Q: The target is a GNAT family N-acetyltransferase.

Target sequence: MRVLEAEPIRTARLRLDPLRVDDAAEMAEALADPALYRFLGGEPPDEERLRERYADLVAGAEEPGVSWCTWTVRQAADGRAVGMVQAVVGPDVGGMRAVISWMVGTAWQRRGYAAEASRALMGWLRERGVGTVTAHIDPRNAPSAAVARSLGLAPSGGDHHGEDVWTDRPRRT

Starting binder: SREEVRRRLDELIEEAEKYADNEVVRRALEALKEVRGSDDFVEVFWVVAGHYFKMQFLGPPLQRESMKLMAKAIKEILEEMRR

Folding the sequences together gives this model.
Amino acid sequence: MRVLEAEPIRTARLRLDPLRVDDAAEMAEALADPALYRFLGGEPPDEERLRERYADLVAGAEEPGVSWCTWTVRQAADGRAVGMVQAVVGPDVGGMRAVISWMVGTAWQRRGYAAEASRALMGWLRERGVGTVTAHIDPRNAPSAAVARSLGLAPSGGDHHGEDVWTDRPRRT
Amino acid sequence: SREEVRRRLDELIEEAEKYADNEVVRRALEALKEVRGSDDFVEVFWVVAGHYFKMQFLGPPLQRESMKLMAKAIKEILEEMRR
């Protein structure tokens, strides 16, 4: 199984920089709105907890069949951190599958940033041999579903225990 | 072996039950129980890894023991898939 490591990705308006532990201070502020965590079962972590979490994310997976790739999303013009995107890459029948996730801070929402960043991430993954890209989205999370649709993902019809699985490769029925 | 994967999942299930009053953990527990007997190791992998990773990125902090058990399960599942 091929191991992927996050690399800088650029878009028209954004820089996706591989996550660093020191990003925690900016992320604690950028992602502070409790509404962002509405479907995740928790509260915004403070900087100390984010540093611990980011240390784990930066260290990555121990097993050589799994890649954890996380980026801070920044505005290209001024470097302001506005969110995060992530891919987990692992096995699929005959290749590799990725599950992608995104979060954009409330102050920067409704500007197309989640879609722009995630679209670039999908391209980066496909260039590296990932054959299937999916996202797991709470059915009540209409904004995330809208992002997924804009990426060309479609619901797979499957249920993963309260979340819809969206995929770029719908299965034949 | 398939039995070793099942044993790793049983360890995860037992640990997760300690936190079953949390809705997110309860959903993960249901998923783990559902795939426990499955021979579809790609699905089993993504049930374990998908939950672990999503919680690491966005969710409440996972307990360290739960993280260790998830890593052990992922390792065993990947080894079984190579057979």
């Amino acid at each position: 199984m091929r191991v992927l490591e996050a690399e800088p990705i650029r878009t028209a308006r954004l820089r996706l920089d591989p996550l660093r532990v020191d990003d925690a201070a900016e992320m604690a502020e950028a992602l502070a709105d409790p509404a962002l965590y509405r479907f995740l079962g928790g509260e915004p972590p403070d900087e100390e907890r984010l540093r611990e979490r980011y240390a784990d994310l930066v260290a990555g997976a121990e097993e050589p069949g799994v890649s954890w790739c996380t980026w801070t999303v920044r505005q290209a013009a001024d470097g302001r951190a506005v969110g995060m995107v992530q891919a987990v890459v692992g096995p699929d029948v005959g290749g590799m599958r990725a599950v992608i996730s995104w979060m954009v801070g409330t102050a920067w929402q409704r500007r197309g940033y989640a879609a722009e960043a995630s679209r670039a991430l999908m391209g980066w993954l496909r260039e590296r041999g990932v054959g299937t890209v999916t996202a797991h989205i709470d059915p009540r999370n209409a904004p995330s579903a809208a992002v997924a649709r804009s990426l060309g993902l479609a619901p797979s019809g499957g249920d993963h225990h309260g979340e819809d699985v969206w995929t770029d490769r719908p299965r034949r029925t | 072996s398939r039995e070793e994967v099942r044993r790793r999942l049983d360890e995860l299930i037992e640990e997760a039950e300690k936190y079953a009053d949390n809705e997110v953990v309860r959903r993960a527990l249901e998923a783990l129980k559902e795939v426990r007997g499955s021979d579809d190791f790609v699905e089993v992998f993504w049930v374990v890894a998908g939950h672990y990773f999503k919680m690491q990125f966005l969710g409440p902090p996972l307990q360290r023991e739960s993280m260790k058990l998830m890593a052990k399960a992922i390792k065993e599942i990947l080894e079984e898939m190579r057979r």

All structures and effects on binding discussed here are computed predictions, not measurements.

The first variant has Q56S and R82W. Binder Gln56, in helix 3, hydrogen-bonds through its backbone to target Arg53, while Arg82 in helix 4 has no stable contact. What happens?

A: Predicted affinity decreases, so the starting binder remains the baseline, the best design so far. Ser56 keeps the backbone bond, and Trp82 only grazes target Met1. These contacts don't explain the loss.

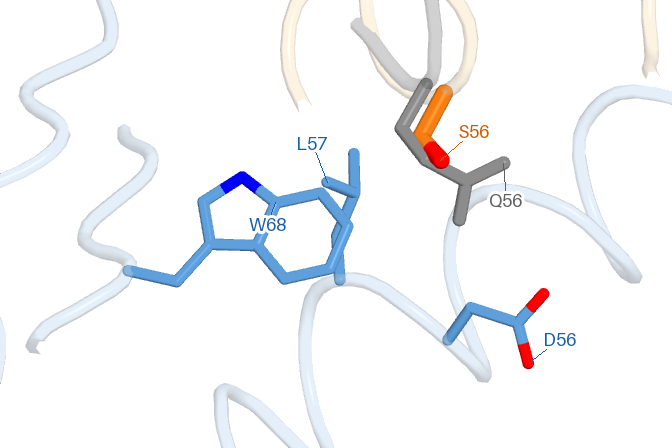
Q56S near target Asp56, Leu57 and Trp68, with the old side chain gray, the new one orange and target residues blue. In every panel, a dashed line is a polar contact in that particular model; the discussion ignores those that don't recur across predictions.

Q: What about L58Y and M81F? Leu58 in helix 3 rests against target Leu40 and Met103, and Met81 in helix 4 against target Pro91.

A: The pair is predicted to be very harmful. Phe81 still meets Pro91. Tyr58 keeps Leu40 and adds a backbone hydrogen bond to target Arg53, but loses Met103. Its larger, polar-tipped ring may fit that hydrophobic patch poorly.

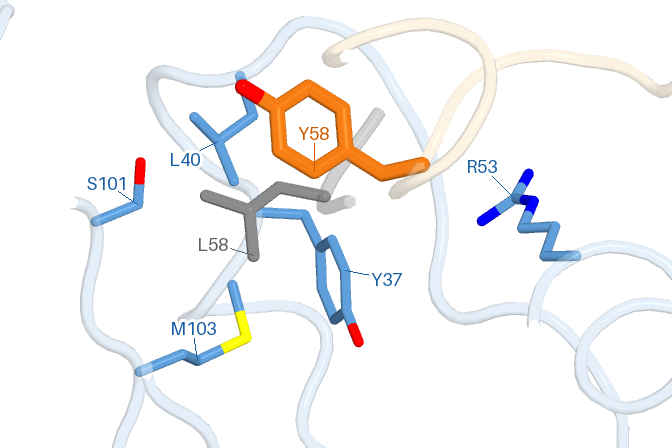
L58Y with target Tyr37, Leu40, Arg53, Ser101 and Met103.

Q: And A31E with F45L? Ala31 in helix 2 touches target His161, while Phe45 in helix 3 covers target Val66, Gly90 and Pro91.

A: Predicted affinity decreases. Glu31 stays against His161, but Leu45 retains only Pro91. Leucine probably cannot span the surface that the ring covers.

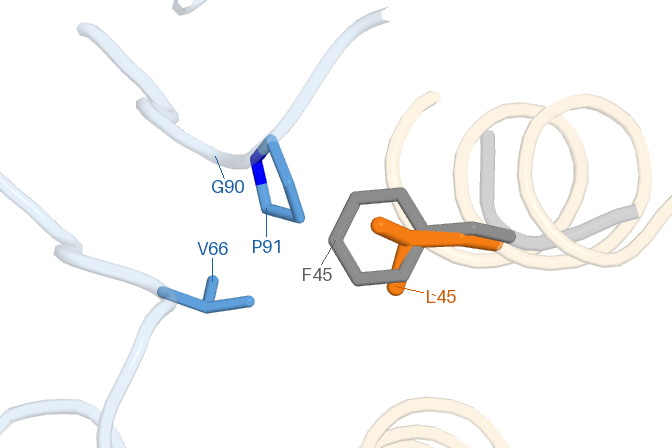
F45L beside target Val66, Gly90 and Pro91.

Q: D39E changes a binder loop and A71H changes helix 4. Neither original residue has a lasting target contact. How does this variant fare?

A: Predicted affinity increases, and both mutations enter the baseline. His71 reaches target Ala61, while Glu39 still has no steady partner. The larger histidine may fill space at the interface, though neither mutation is tested alone.

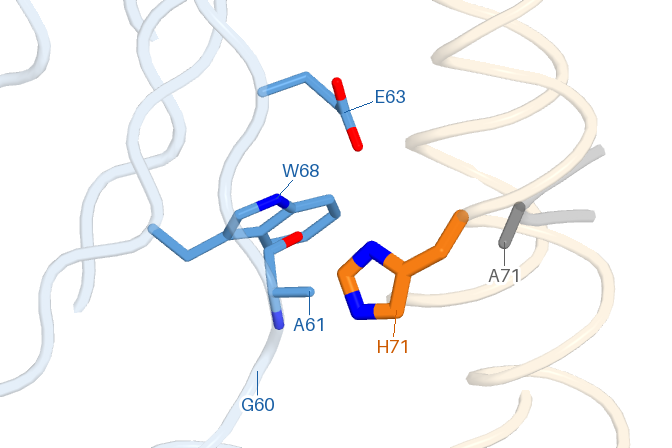
A71H with target Gly60, Ala61, Glu63 and Trp68.

Q: What do A31F and F53D do? Ala31 lies against target His161, and Phe53 in helix 3 against target Gln86, Val88 and Ser101.

A: Predicted affinity decreases sharply. The binder cannot be placed reliably, so its new contacts are unknown. Putting a charge where a ring covers the target's strands is plausibly costly, and added bulk at position 31 may contribute.

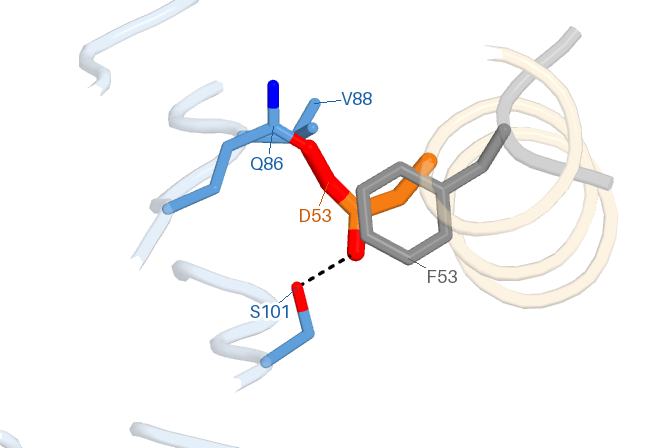
F53D with target Gln86, Val88 and Ser101.

Q: W46E and G50V are both in helix 3. Trp46 lies across target Val88, Val89, Gly90, Arg97 and Val99 and hydrogen-bonds to the Pro91 backbone. Binder Gly50 has no stable contact. What is the result?

A: Together they are predicted to be helpful, and both join the baseline. Glu46 forms a salt bridge with target Arg97 and hydrogen bonds with Thr134 and His136, while Val50 settles against His136. Binder Asp40 also pairs with target Arg171, although binder His71 leaves target Ala61. Matching this polar patch and filling the space beside it may both matter.

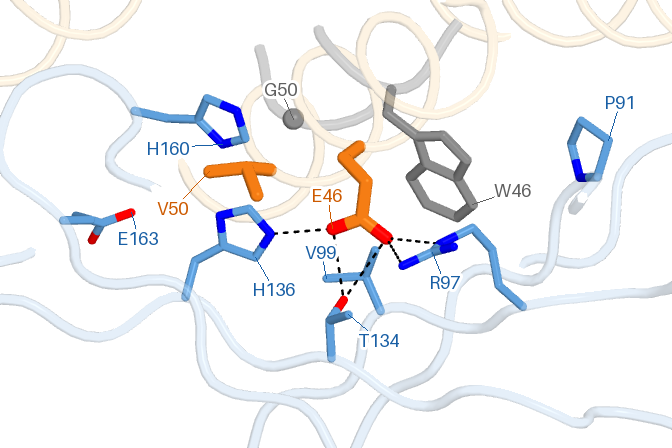
W46E and G50V among target residues including Arg97, Thr134 and His136.

Q: How about S38L with V47L? Ser38, in a loop, has no regular target partner, and Val47 in helix 3 touches target His160.

A: There is a large decrease in predicted affinity. Leu38 finds no partner, and Leu47 touches target His160 and His161. The binder shifts, however, and its Phe45 loses target Pro91. The longer side chain at 47 may push the helix out of place.

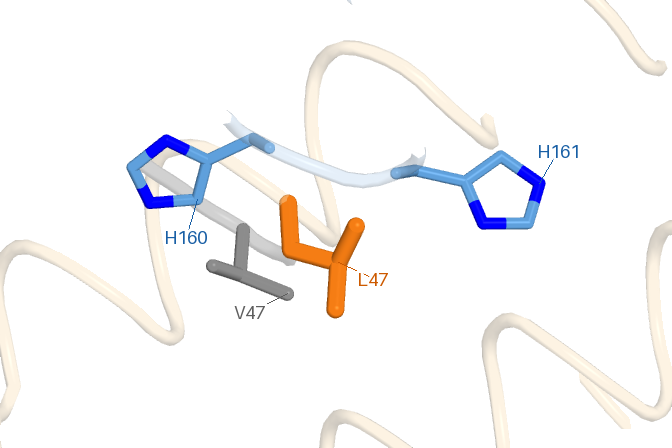
V47L beside target His160 and His161.

Q: Suppose F53D comes with K54R. In this baseline, Phe53 covers target Gln86 to Val88 and Val99 to Ser101, and its neighbor Lys54 forms a salt bridge with target Glu163.

A: That is predicted to be harmful. Asp53 touches target Trp68 and hydrogen-bonds to Gln86, while Arg54 keeps the bridge and reaches target Leu40. The binder moves, and its Phe45 loses much of its packing. Both variants containing Asp53 suggest that these strands prefer a broad nonpolar ring.

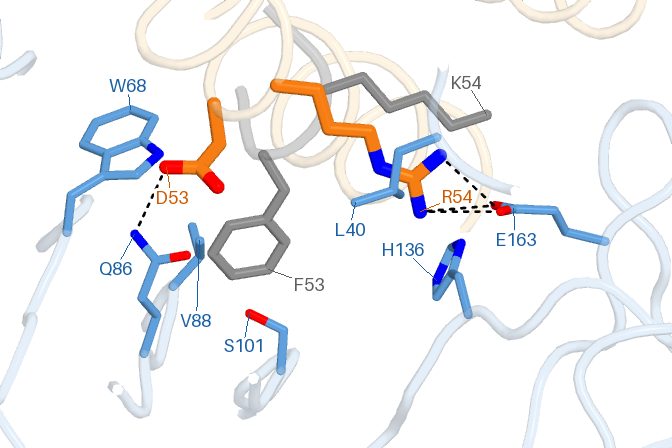
F53D and K54R with target residues including Leu40, Trp68, Gln86 and Glu163.

Q: And K54R with V24Y? Lys54 pairs with target Glu163, and Val24 in helix 2 sits against target Leu40 and Gly41.

A: Predicted affinity decreases. Tyr24 keeps those contacts and adds target Phe39 and a hydrogen bond to the Arg38 backbone. Arg54 preserves the bridge, but binder Leu58 loses target Gly41. The bulkier residues may disturb nearby packing.

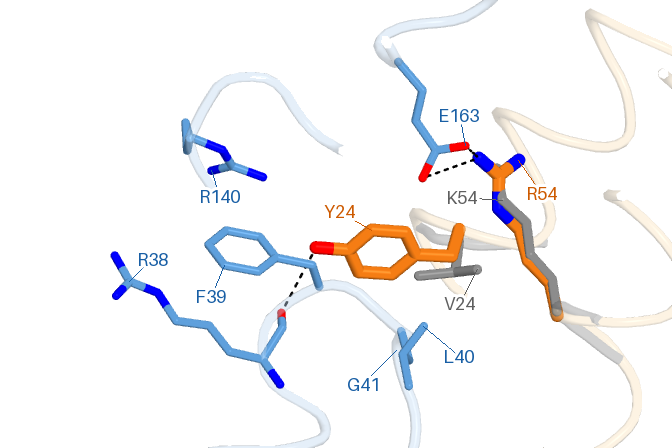
V24Y and K54R with target Arg38 through Gly41, Arg140 and Glu163.

Q: What of S38L with K75Y? Ser38 lacks a steady contact, while Lys75 in helix 4 touches target Val66 and hydrogen-bonds to the Pro64 backbone.

A: The combination is predicted to be harmful. Leu38 reaches target Val93, and Tyr75 spreads over target Glu63 to Val66 and Pro91, bonding to the Gly65 backbone. But the binder shifts, and helix 2 loses Val24's contact with target Gly41 and Ala31's with target His161. The local gains may cost fit elsewhere.

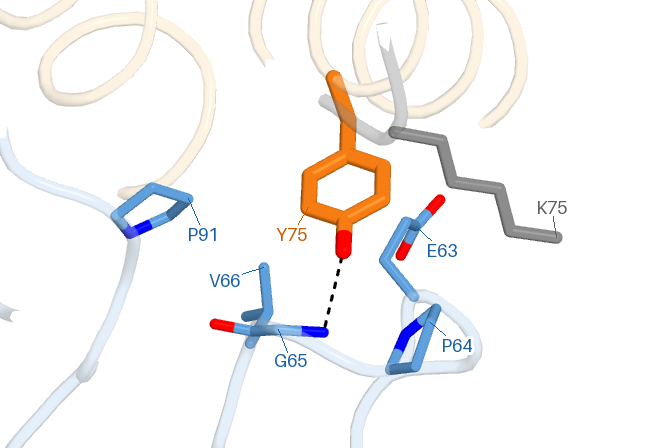
K75Y with target Glu63 through Val66 and Pro91, the old binder overlaid on the new pose.

Q: How do V47T and I77V compare? Val47 rests on target His160, and Ile77 in helix 4 just brushes target Pro91.

A: Predicted affinity decreases greatly. Thr47 hardly reaches His160, Val77 has no stable contact, and binder Phe45 loses Pro91. Threonine is about valine's size, so its polarity could be the trouble, though the shortened residue 77 may share the blame.

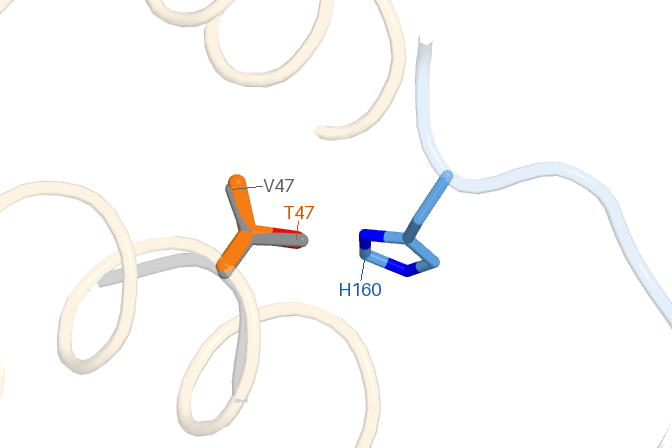
V47T beside target His160.

Q: What happens with E30H and M81G? Glu30 in helix 2 touches and hydrogen-bonds to target His161, and Met81 lies on target Pro91 and Asp92.

A: These mutations are predicted to be harmful. Neither new residue keeps a steady hold on the target, which probably explains the loss. Glycine may also loosen helix 4.

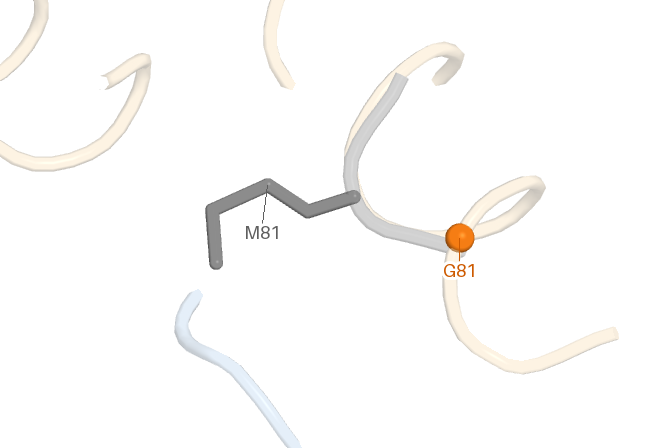
M81G with the old binder overlaid on the new pose and no target residue near enough to draw.

Q: And E34Y with K75H? Glu34 in helix 2 also hydrogen-bonds to target His161, while Lys75 engages target Pro64 and Val66.

A: Predicted affinity decreases. Tyr34 loses contact, and His75 leans on target Glu63 and Pro64 without lysine's hydrogen bond. The bridge from binder Asp40 to target Arg171 goes too. Lost polar pairings are a likely cause.

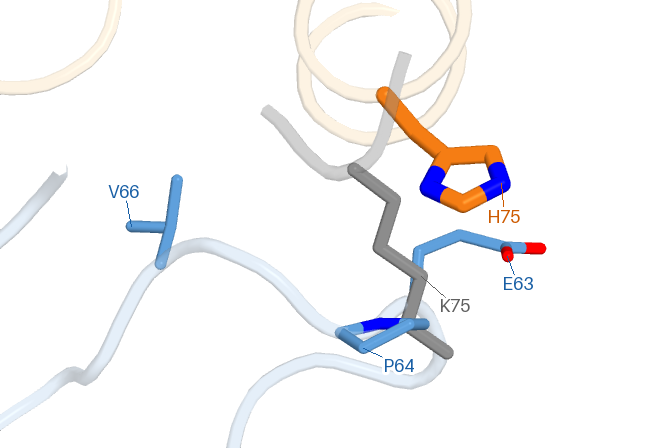
K75H with target Glu63, Pro64 and Val66.

Q: What about E30D and R64P? Glu30 bonds to target His161 through both backbone and side chain, and Arg64 in helix 4 forms a salt bridge with target Asp56.

A: This variant is predicted to be very harmful. Asp30 keeps the side-chain bond but not the backbone one, Pro64 loses Asp56, and the binder shifts. Besides removing the charge, proline may distort the helix.

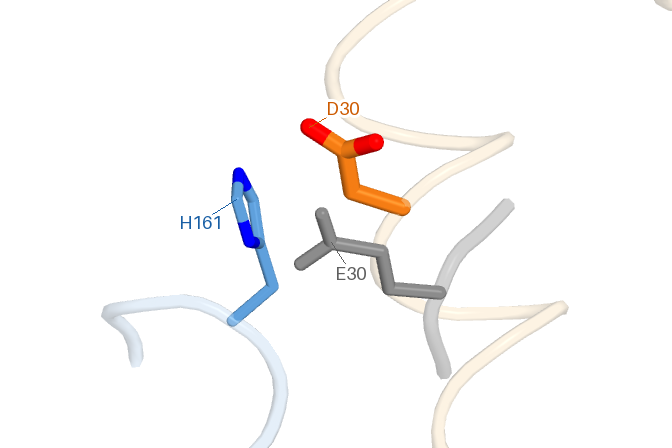
E30D beside target His161.

Q: K54Q and R64L replace the residues that pair with target Glu163 and Asp56, respectively. What is their effect?

A: Predicted affinity decreases. Gln54 hydrogen-bonds to Glu163 and Leu64 skims target Glu52, but both salt bridges are gone, along with much of binder Phe45's packing. These acidic sites appear to favor positive partners.

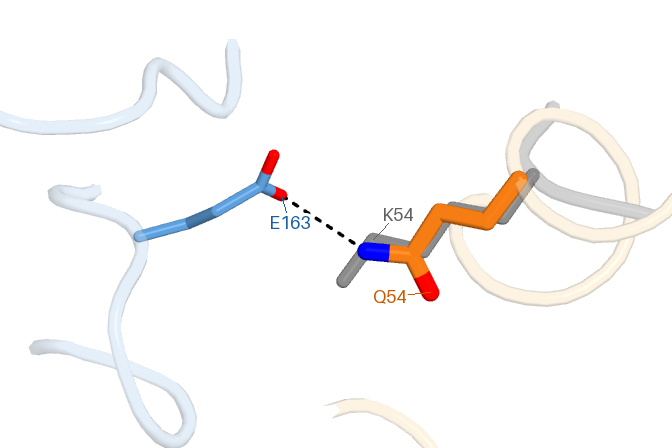
K54Q beside target Glu163.

Q: And E46S with V47Y? Glu46 engages target Arg97, Thr134 and His136, and Val47 touches target His160.

A: Predicted affinity decreases steeply. Ser46 manages only a hydrogen bond to Arg97, Tyr47 lies against target His136 and Val165, and the binder moves. Serine is probably too short to replace glutamate's network, and tyrosine may be too large for its site.

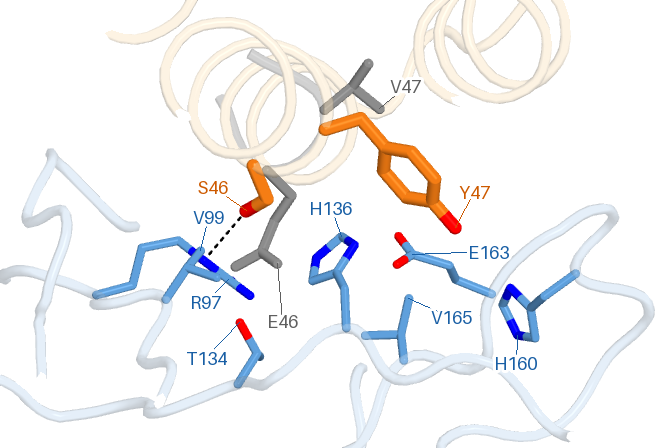
E46S and V47Y with target residues including Arg97, His136, His160 and Val165.

Q: Which design is best overall?

A: The baseline carrying D39E, W46E, G50V and A71H. Its predicted affinity is far above the starting binder's, and its interface is modelled with confidence.

Final sequence: SREEVRRRLDELIEEAEKYADNEVVRRALEALKEVRGSEDFVEVFEVVAVHYFKMQFLGPPLQRESMKLMHKAIKEILEEMRR

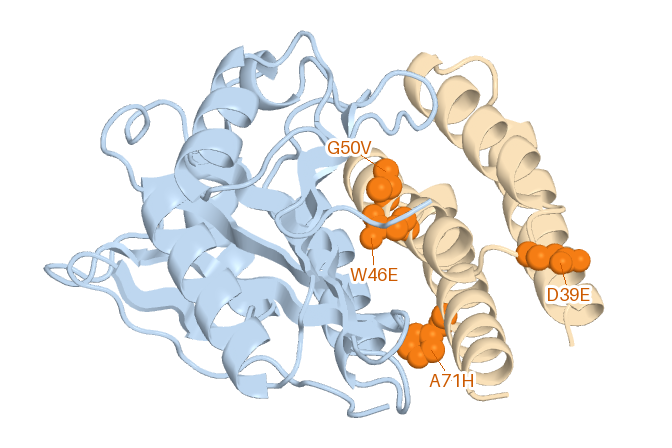
The final complex, with the target pale blue, the binder pale orange and the mutated side chains as orange spheres.

Q: What does this target want from a binder?

A: The predictions favor a helix 3 that combines nonpolar packing with matched charges. Binder Phe45 and Phe53 lay aromatic rings on the target's strands, while the compact Val47 and Val50 meet target His160 and His136. Acidic Glu46 pairs with target Arg97, and basic Lys54 with target Glu163.

On the flanks, they favor binder Glu30 and Glu34 bonding to target His161, Arg64 pairing with target Asp56, His71 and Lys75 lining the target loop around Val66, and Met81 resting on target Pro91.

They disfavor variants with aspartate at binder position 53, larger or more polar residues at 47, tyrosine at 58 or proline at 64, as well as new contacts that come with a displaced binder. Because the mutations come in pairs, each single-position preference remains an inference.